Q: The target is a sporulation and cell division protein of the SsgA family, from Pseudonocardiaceae: MAANTVRQERFIDLLSERAPVLSRWSYSPDEPYSITVEFQTSPDDWITWVFARDLLLAGLQAPAGVGDVRFVPFEDEGDRLLLFQVESDQGRASWFLNRDDAEEFATMTLDAVPVGAESEHFDMDALIAGLTDV

The starting binder is a nanobody, numbered sequentially along its chain: DVQLVESGGGLVQAGGSLGLSCAASGTTRIIFLMGWYRQAPGKQREMVATSIDGGEIIYADSAKGRFTISRDNAKNTVYLQMNSLKPEDTAVYYCNYLIEPNESYAKMYWGQGTQVTVSS

A model of the two together, with the target as the first chain:
């Protein structure tokens, strides 16, 4: 697979029994182990969560959680869904999202940096940076 | 094998109260969510109240201040206390649970529904 240093992004609706919230999911090959999710809970309040890509990959297969983030894949009347739960000092918040959308994002990150190739992208980036600083 | 059994529905006058219950039987390893939905004739199913693992409770705007969700974890039972009932609360009420029964995958389970009728 060709190296890809461009940030990858996808917008995914976070669904709840409250109003849906649009979130931005992003992945950079320069930080190949992590995923960033950003969303706005009010006009003036943005939330950013950073978590391991491996957590999302595991969570798409079976319930998984590390630290403040948990994923639970499930089906509801044939719909493939993913429970996304975060914990802060204010308590826990939870959303559902379409599991196909999360799988498509995960695939996009794997197309950019396959599992097991993360350190090679770091080494390649470091080599490139060293050449440009000479 | 998980089964949900609802009870407590019936006919009540406007302004009255009803308590619904829903018990889960069968193998339940982890319960992530317990909730209540309703469906009135000719309308889409809508959430009434949801209790999510970790203590978050969510109410529909139509239920806030009148309905209370609660649970008894020892009996794997969720309750909905409905006060100040209005004719527009007339619907079939369904419980749902998100359960990981054994080491199998989590699944949303739905009850069969119980009719609530509020007469003016």
């Amino acid at each position: 697979m060709a190296a890809n240093t461009v940030r990858q992004e996808r917008f995914i609706d976070l669904l709840s029994e409250r109003a849906p919230v649009l979130s931005r999911w992003s992945y950079s090959p320069d930080e190949p182990y992590s995923i960033t999710v950003e969303f706005q809970t009010s006009p003036d309040d943005w939330i950013t969560w950073v978590f391991a890509r491996d957590l999302l990959l595991a969570g798409l297969q079976a319930p998984a959680g590390v630290g403040d983030v948990r994923f639970v894949p499930f089906e509801d009347e044939g719909d493939r869904l993913l429970l996304f739960q975060v914990e802060s000092d204010q308590g826990r918040a939870s959303w559902f999202l379409n599991r196909d959308d999360a799988e498509e994002f995960a695939t996009m990150t794997l197309d950019a940096v396959p599992v097991g190739a993360e350190s090679e992208h770091f080494d390649m980036d470091a080599l490139i940076a060293g050449l440009t600083d000479v | 094998d998980v089964q949900l059994v609802e009870s407590g529905g019936g006919l009540v006058q406007a302004g009255g109260s009803l308590g619904l219950s829903c018990a889960a039987s069968g193998t339940t390893r982890i319960i992530f969510l317990m909730g209540w939905y309703r469906q009135a004739p000719g309308k889409q199913r809508e959430m009434v109240a949801t209790s999510i693992d970790g203590g978050e409770i969510i109410y529909a705007d139509s239920a806030k201040g009148r309905f209370t969700i609660s649970r008894d974890n020892a009996k794997n039972t969720v309750y909905l206390q409905m006060n100040s009932l209005k004719p527009e609360d007339t619907a079939v009420y369904y419980c749902n649970y998100l359960i990981e029964p054994n080491e199998s995958y989590a699944k949303m389970y739905w009850g069969q529904g119980t009719q609530v009728t509020v007469s003016s």

Where do they meet?

A: Mostly on the target's strands, where hydrophobic V72, F74 and F96 lie alongside polar R70, Q85, R92 and S94. All three binder CDRs contribute, while framework R45 and W110 reach target E77 and D76. Every structure and binding effect here is computed rather than measured.

Q: Binder F32, in CDR1, packs against target V72. Does F32D help, hurt or do neither?

A: It is predicted to hurt, leaving no reliable pose. A charge probably suits this hydrophobic contact poorly.

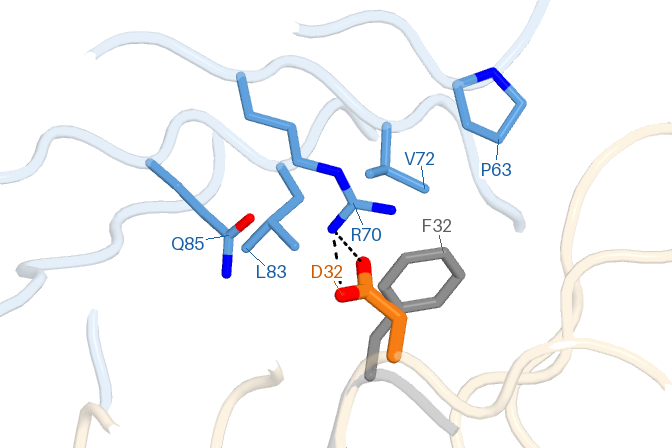
F32D near target R70, V72 and L83, with the old side chain gray, the new one orange and target residues blue. Throughout, dashed lines are the polar contacts of just the one model drawn; the description keeps to bonds found in a majority of the models.

Q: G54 in CDR2 grazes target R92, and L98 in CDR3 rests on target F74. How does G54Q with L98V look?

A: Very poor: predicted binding deteriorates sharply, and the pose becomes uncertain. This variant cannot separate the two mutations.

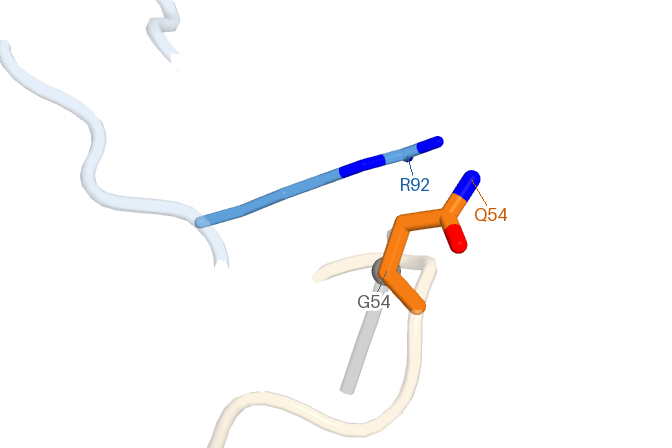
G54Q by target R92, overlaid on the earlier pose.

Q: Would F32V, replacing the ring on target V72, compromise the hold?

A: Unlikely; the modelled hold tightens, making this the running best. Valine only brushes target L83, but binder I58 gains packing on target L15 and S16, and binder E100 on target P63. The benefit may be indirect.

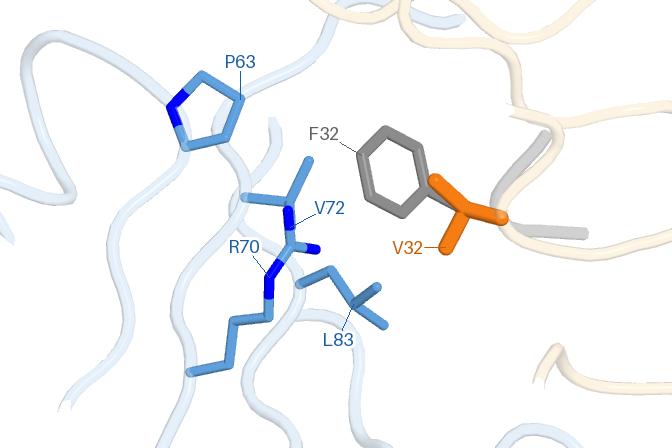
F32V near target V72 and L83.

Q: G54 grazes target R92, and E103 in CDR3 grazes target A62 and P63. How do G54D and E103P rate together?

A: Neutral in the prediction, so neither is kept. Both positions remain peripheral, and binder D53 gains a salt bridge to target R70 while losing a backbone hydrogen bond to target R92.

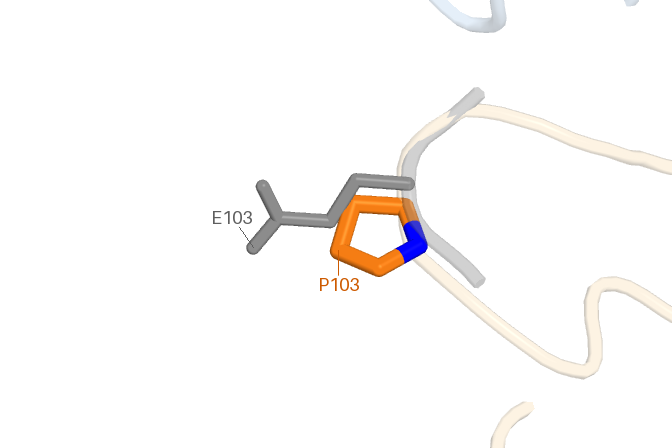
E103P, with no target residue close enough to draw.

Q: V32 brushes target L83, and G55 in CDR2 has no steady contact. How does V32Y with G55R look?

A: Promising: predicted binding improves, and both enter the running best. Tyrosine packs on target R70 and V72. Arginine forms a salt bridge with target E87, despite the like charge of target R92 nearby. Binder D53 also gains bonds to target R70 and Q85, while binder E100 loses its bridge to R70. Either mutation could be responsible.

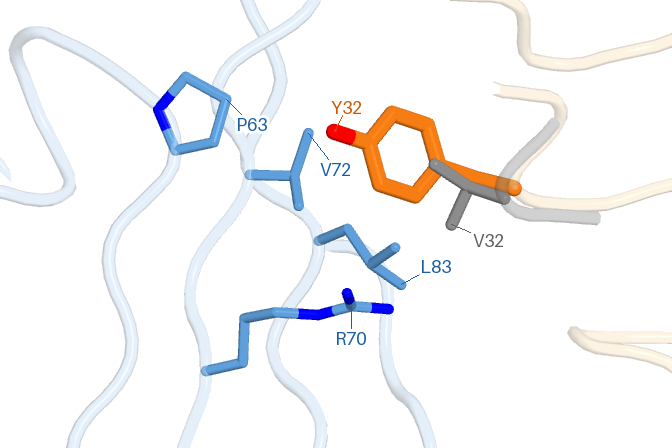
V32Y near target R70, V72 and L83.

Q: E100 in CDR3 lightly touches target P63. Would E100Q weaken the hold?

A: Unlikely; the computed hold stays about the same, and the mutation is dropped. Glutamine packs on P63, while binder M47 loses contact with target E17. The charge seems dispensable.

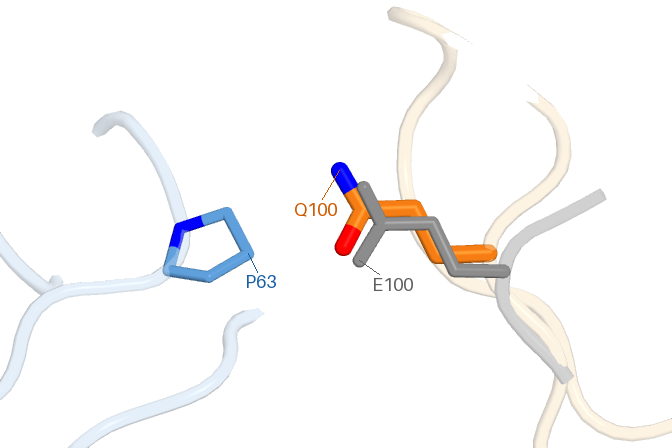
E100Q beside target P63.

Q: Y105 in CDR3 makes no lasting target contact. How does Y105S rate?

A: Neutral, as predicted, and it is not kept. Serine makes no lasting contact either, so the interface apparently gains and loses little.

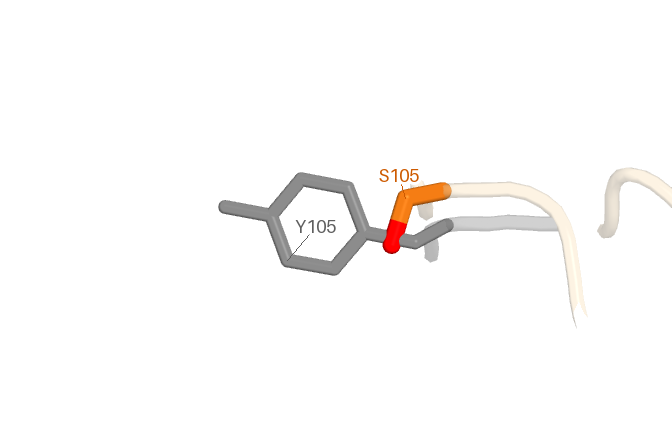
Y105S, with no target residue close enough to draw.

Q: R55 pairs with target E87, and L98 packs on target F74. How does R55T with L98A look?

A: Very poor, with far weaker predicted binding and no dependable pose. Threonine cannot form the salt bridge and alanine offers less hydrophobic surface, but their shares of the loss are unknown.

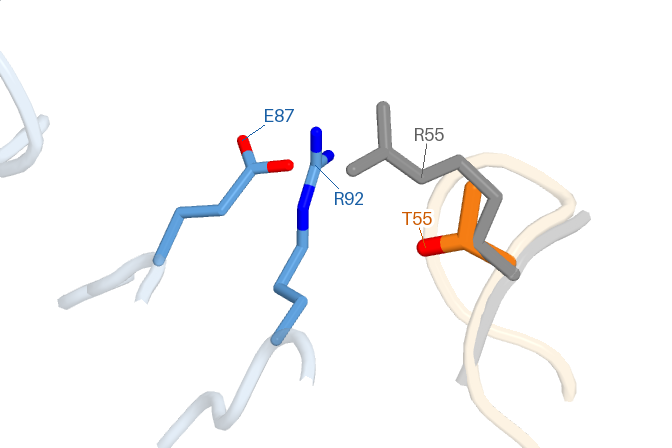
R55T near target E87 and R92, overlaid on the earlier pose.

Q: L33 in CDR1 sits against target F96, and L98 against target F74. Would L33R with L98F compromise the hold?

A: Yes, severely in the prediction, which settles on no clear pose. Charge and extra bulk arrive together at an aromatic patch, and either might disrupt it.

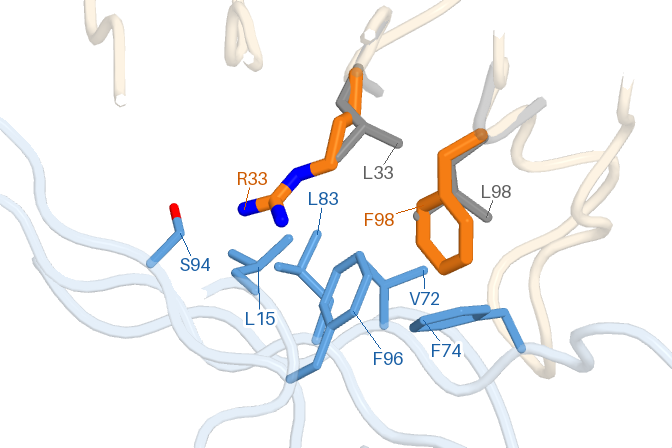
L33R and L98F near target F74, L83 and F96, overlaid on the earlier pose.

Q: Y32 packs on target R70 and V72. E56 in CDR2 touches target A93 and hydrogen-bonds to target S94. How do Y32R and E56M rate?

A: They are predicted to hurt badly, leaving the pose unresolved. Arginine could repel R70, and methionine cannot replace glutamate's hydrogen bonds. Either is a plausible cause.

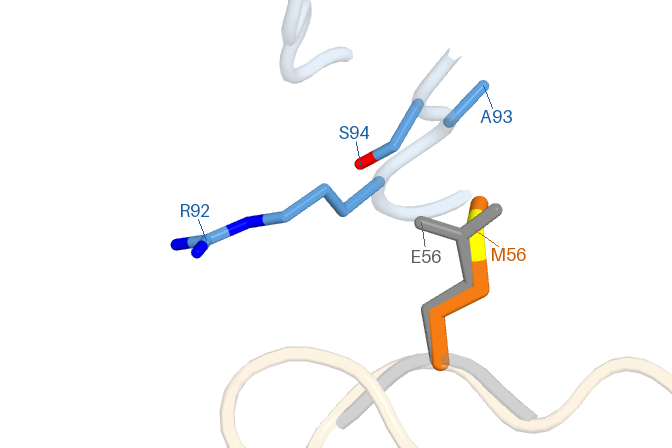
E56M near target R92, A93 and S94, overlaid on the earlier pose.

Q: How does L98V look alone, shortening the side chain on target F74?

A: Very poor: modelled binding falls steeply, without a trustworthy pose. Valine, shorter and branched near the backbone, probably cannot fill leucine's space. That could also account for the earlier loss with G54Q.

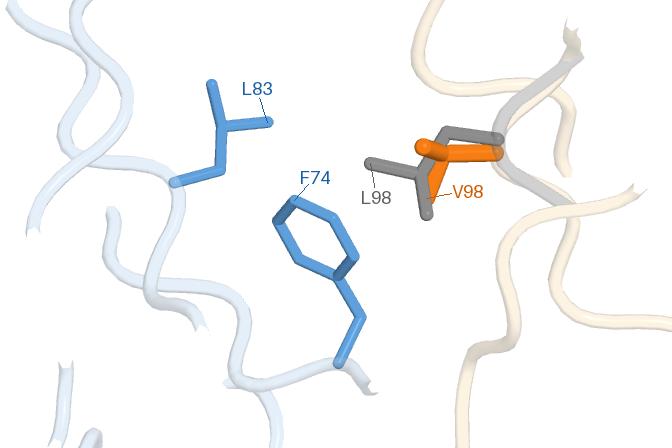
L98V near target F74 and L83.

Q: Would L98F alone, putting a ring against target F74, loosen the hold?

A: Yes, the predicted loss is large, again with no convincing pose. With smaller and larger hydrophobic residues both disfavored, shape appears to matter here.

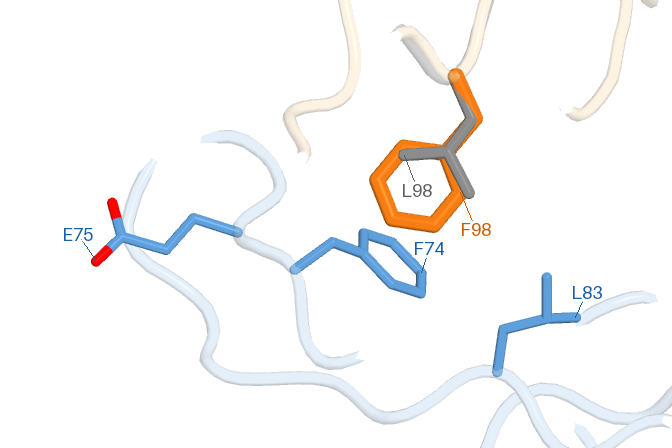
L98F near target F74, E75 and L83, overlaid on the earlier pose.

Q: L33 packs on target F96. How does L33W rate?

A: It hurts predicted binding. Tryptophan still meets F96, and some contacts appear elsewhere, but binder D53 loses its bridge to target R70, binder E56 a hydrogen bond to target S94, and binder A106 its backbone pairing with target E75. The bulk may shift the binder.

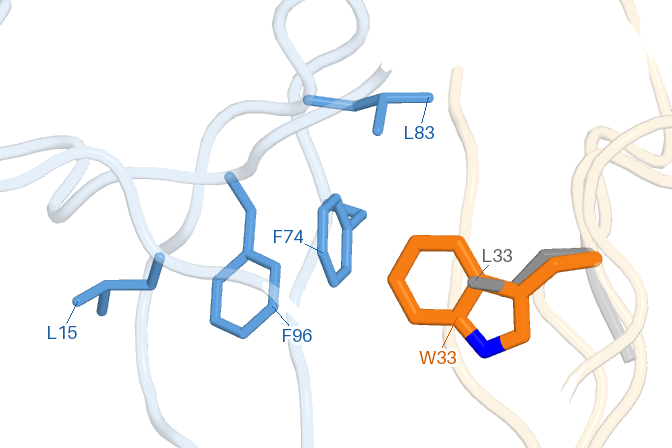
L33W near target F74, L83 and F96.

Q: D53 in CDR2 forms salt bridges with target R70 and R92 and a hydrogen bond with target Q85. How does D53Y look?

A: Poor; computed binding deteriorates. Tyrosine merely grazes Q85, and binder Y32 loses its packing on R70. The two arginines probably favor a compact, negative partner.

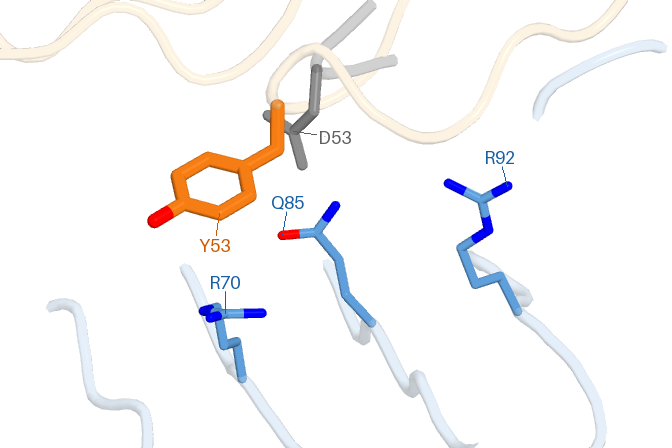
D53Y near target R70, Q85 and R92.

Q: Y105 still has no steady contact. Would Y105I compromise the hold?

A: Unlikely; the hold is expected to tighten, and this becomes the running best. Isoleucine packs on target P73, F74 and R99, and binder A106 gains a backbone hydrogen bond with P73. A branched hydrophobic side chain seems to settle where tyrosine and serine do not, perhaps drawing CDR3 against the target's strand.

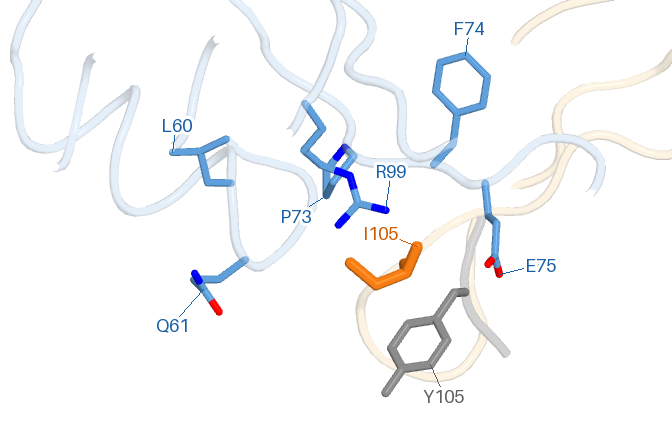
Y105I near target P73, F74 and R99.

Q: How does L98R rate, replacing the leucine on target F74?

A: It hurts greatly in the prediction, and no firm pose emerges. A long, charged side chain probably fits neither the shape nor the chemistry of this spot.

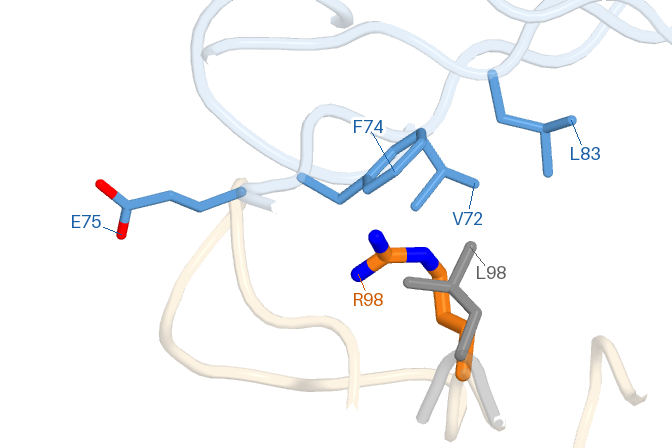
L98R near target V72, F74 and L83, overlaid on the earlier pose.

Q: P101 in CDR3 packs on target P63. How does P101D look?

A: Unremarkable, with predicted binding about unchanged, so proline stays. Aspartate makes no steady contact, suggesting that this packing contributes little.

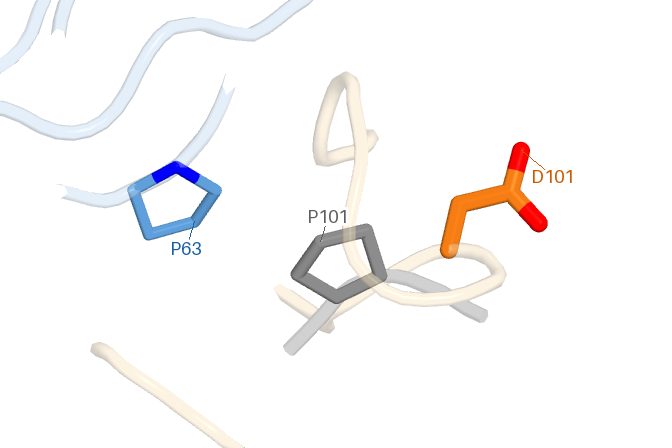
P101D near target P63.

Q: I52 in CDR2 skims target Q85 and S94, while D53 bonds to target R70, R92 and Q85. Would I52N with D53H compromise the hold?

A: Yes, the modelled hold weakens, and the pair is dropped. Asparagine hydrogen-bonds to S94, but histidine only brushes R70. The lost salt bridges are a likely cause, as with D53Y, though I52N is not tested alone.

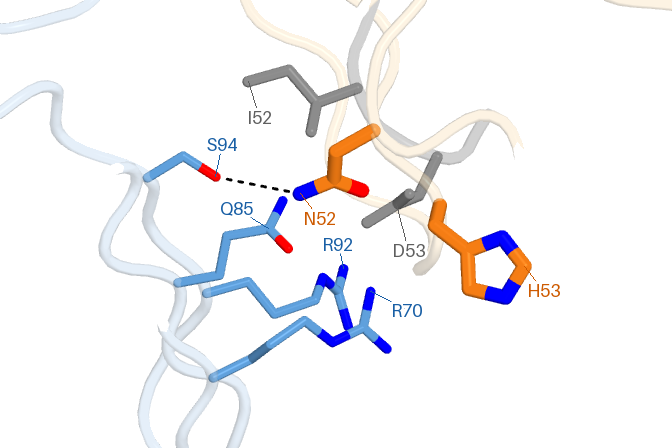
I52N and D53H near target R70, Q85, R92 and S94.

Q: Which design is best overall?

A: The one carrying F32Y, G55R and Y105I, predicted to bind far better than the start, with a confident interface: DVQLVESGGGLVQAGGSLGLSCAASGTTRIIYLMGWYRQAPGKQREMVATSIDGREIIYADSAKGRFTISRDNAKNTVYLQMNSLKPEDTAVYYCNYLIEPNESIAKMYWGQGTQVTVSS

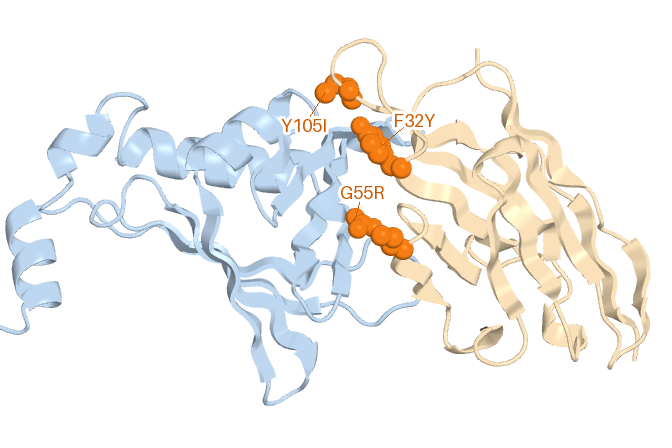
The final complex, with the target pale blue, the binder pale orange and the side chains that differ from the start as orange spheres.

Q: What does this target want from a binder?

A: The predictions favor closely fitted hydrophobic contacts: binder L98 on target F74, binder L33 on target F96, and binder I105 against target P73, F74 and R99. Binder position 32, near target V72, does best uncharged, with tyrosine in the best design. On the polar side, they favor an aspartate at binder 53 between target R70 and R92. Binder R55 pairing with target E87 and binder E56 bonding to target S94 fit too, though neither is tested alone.

Binder A106 and M108 pair with the target's backbone at P73 and E75, and framework R45 and W110 meet target E77 and D76; these are unmutated, so their importance is inferred. Binder positions 100, 101 and 103 appear tolerant. The predictions argue against replacing L98 above all, and against extra bulk at 33, charge at 32 and losing the negative charge at 53.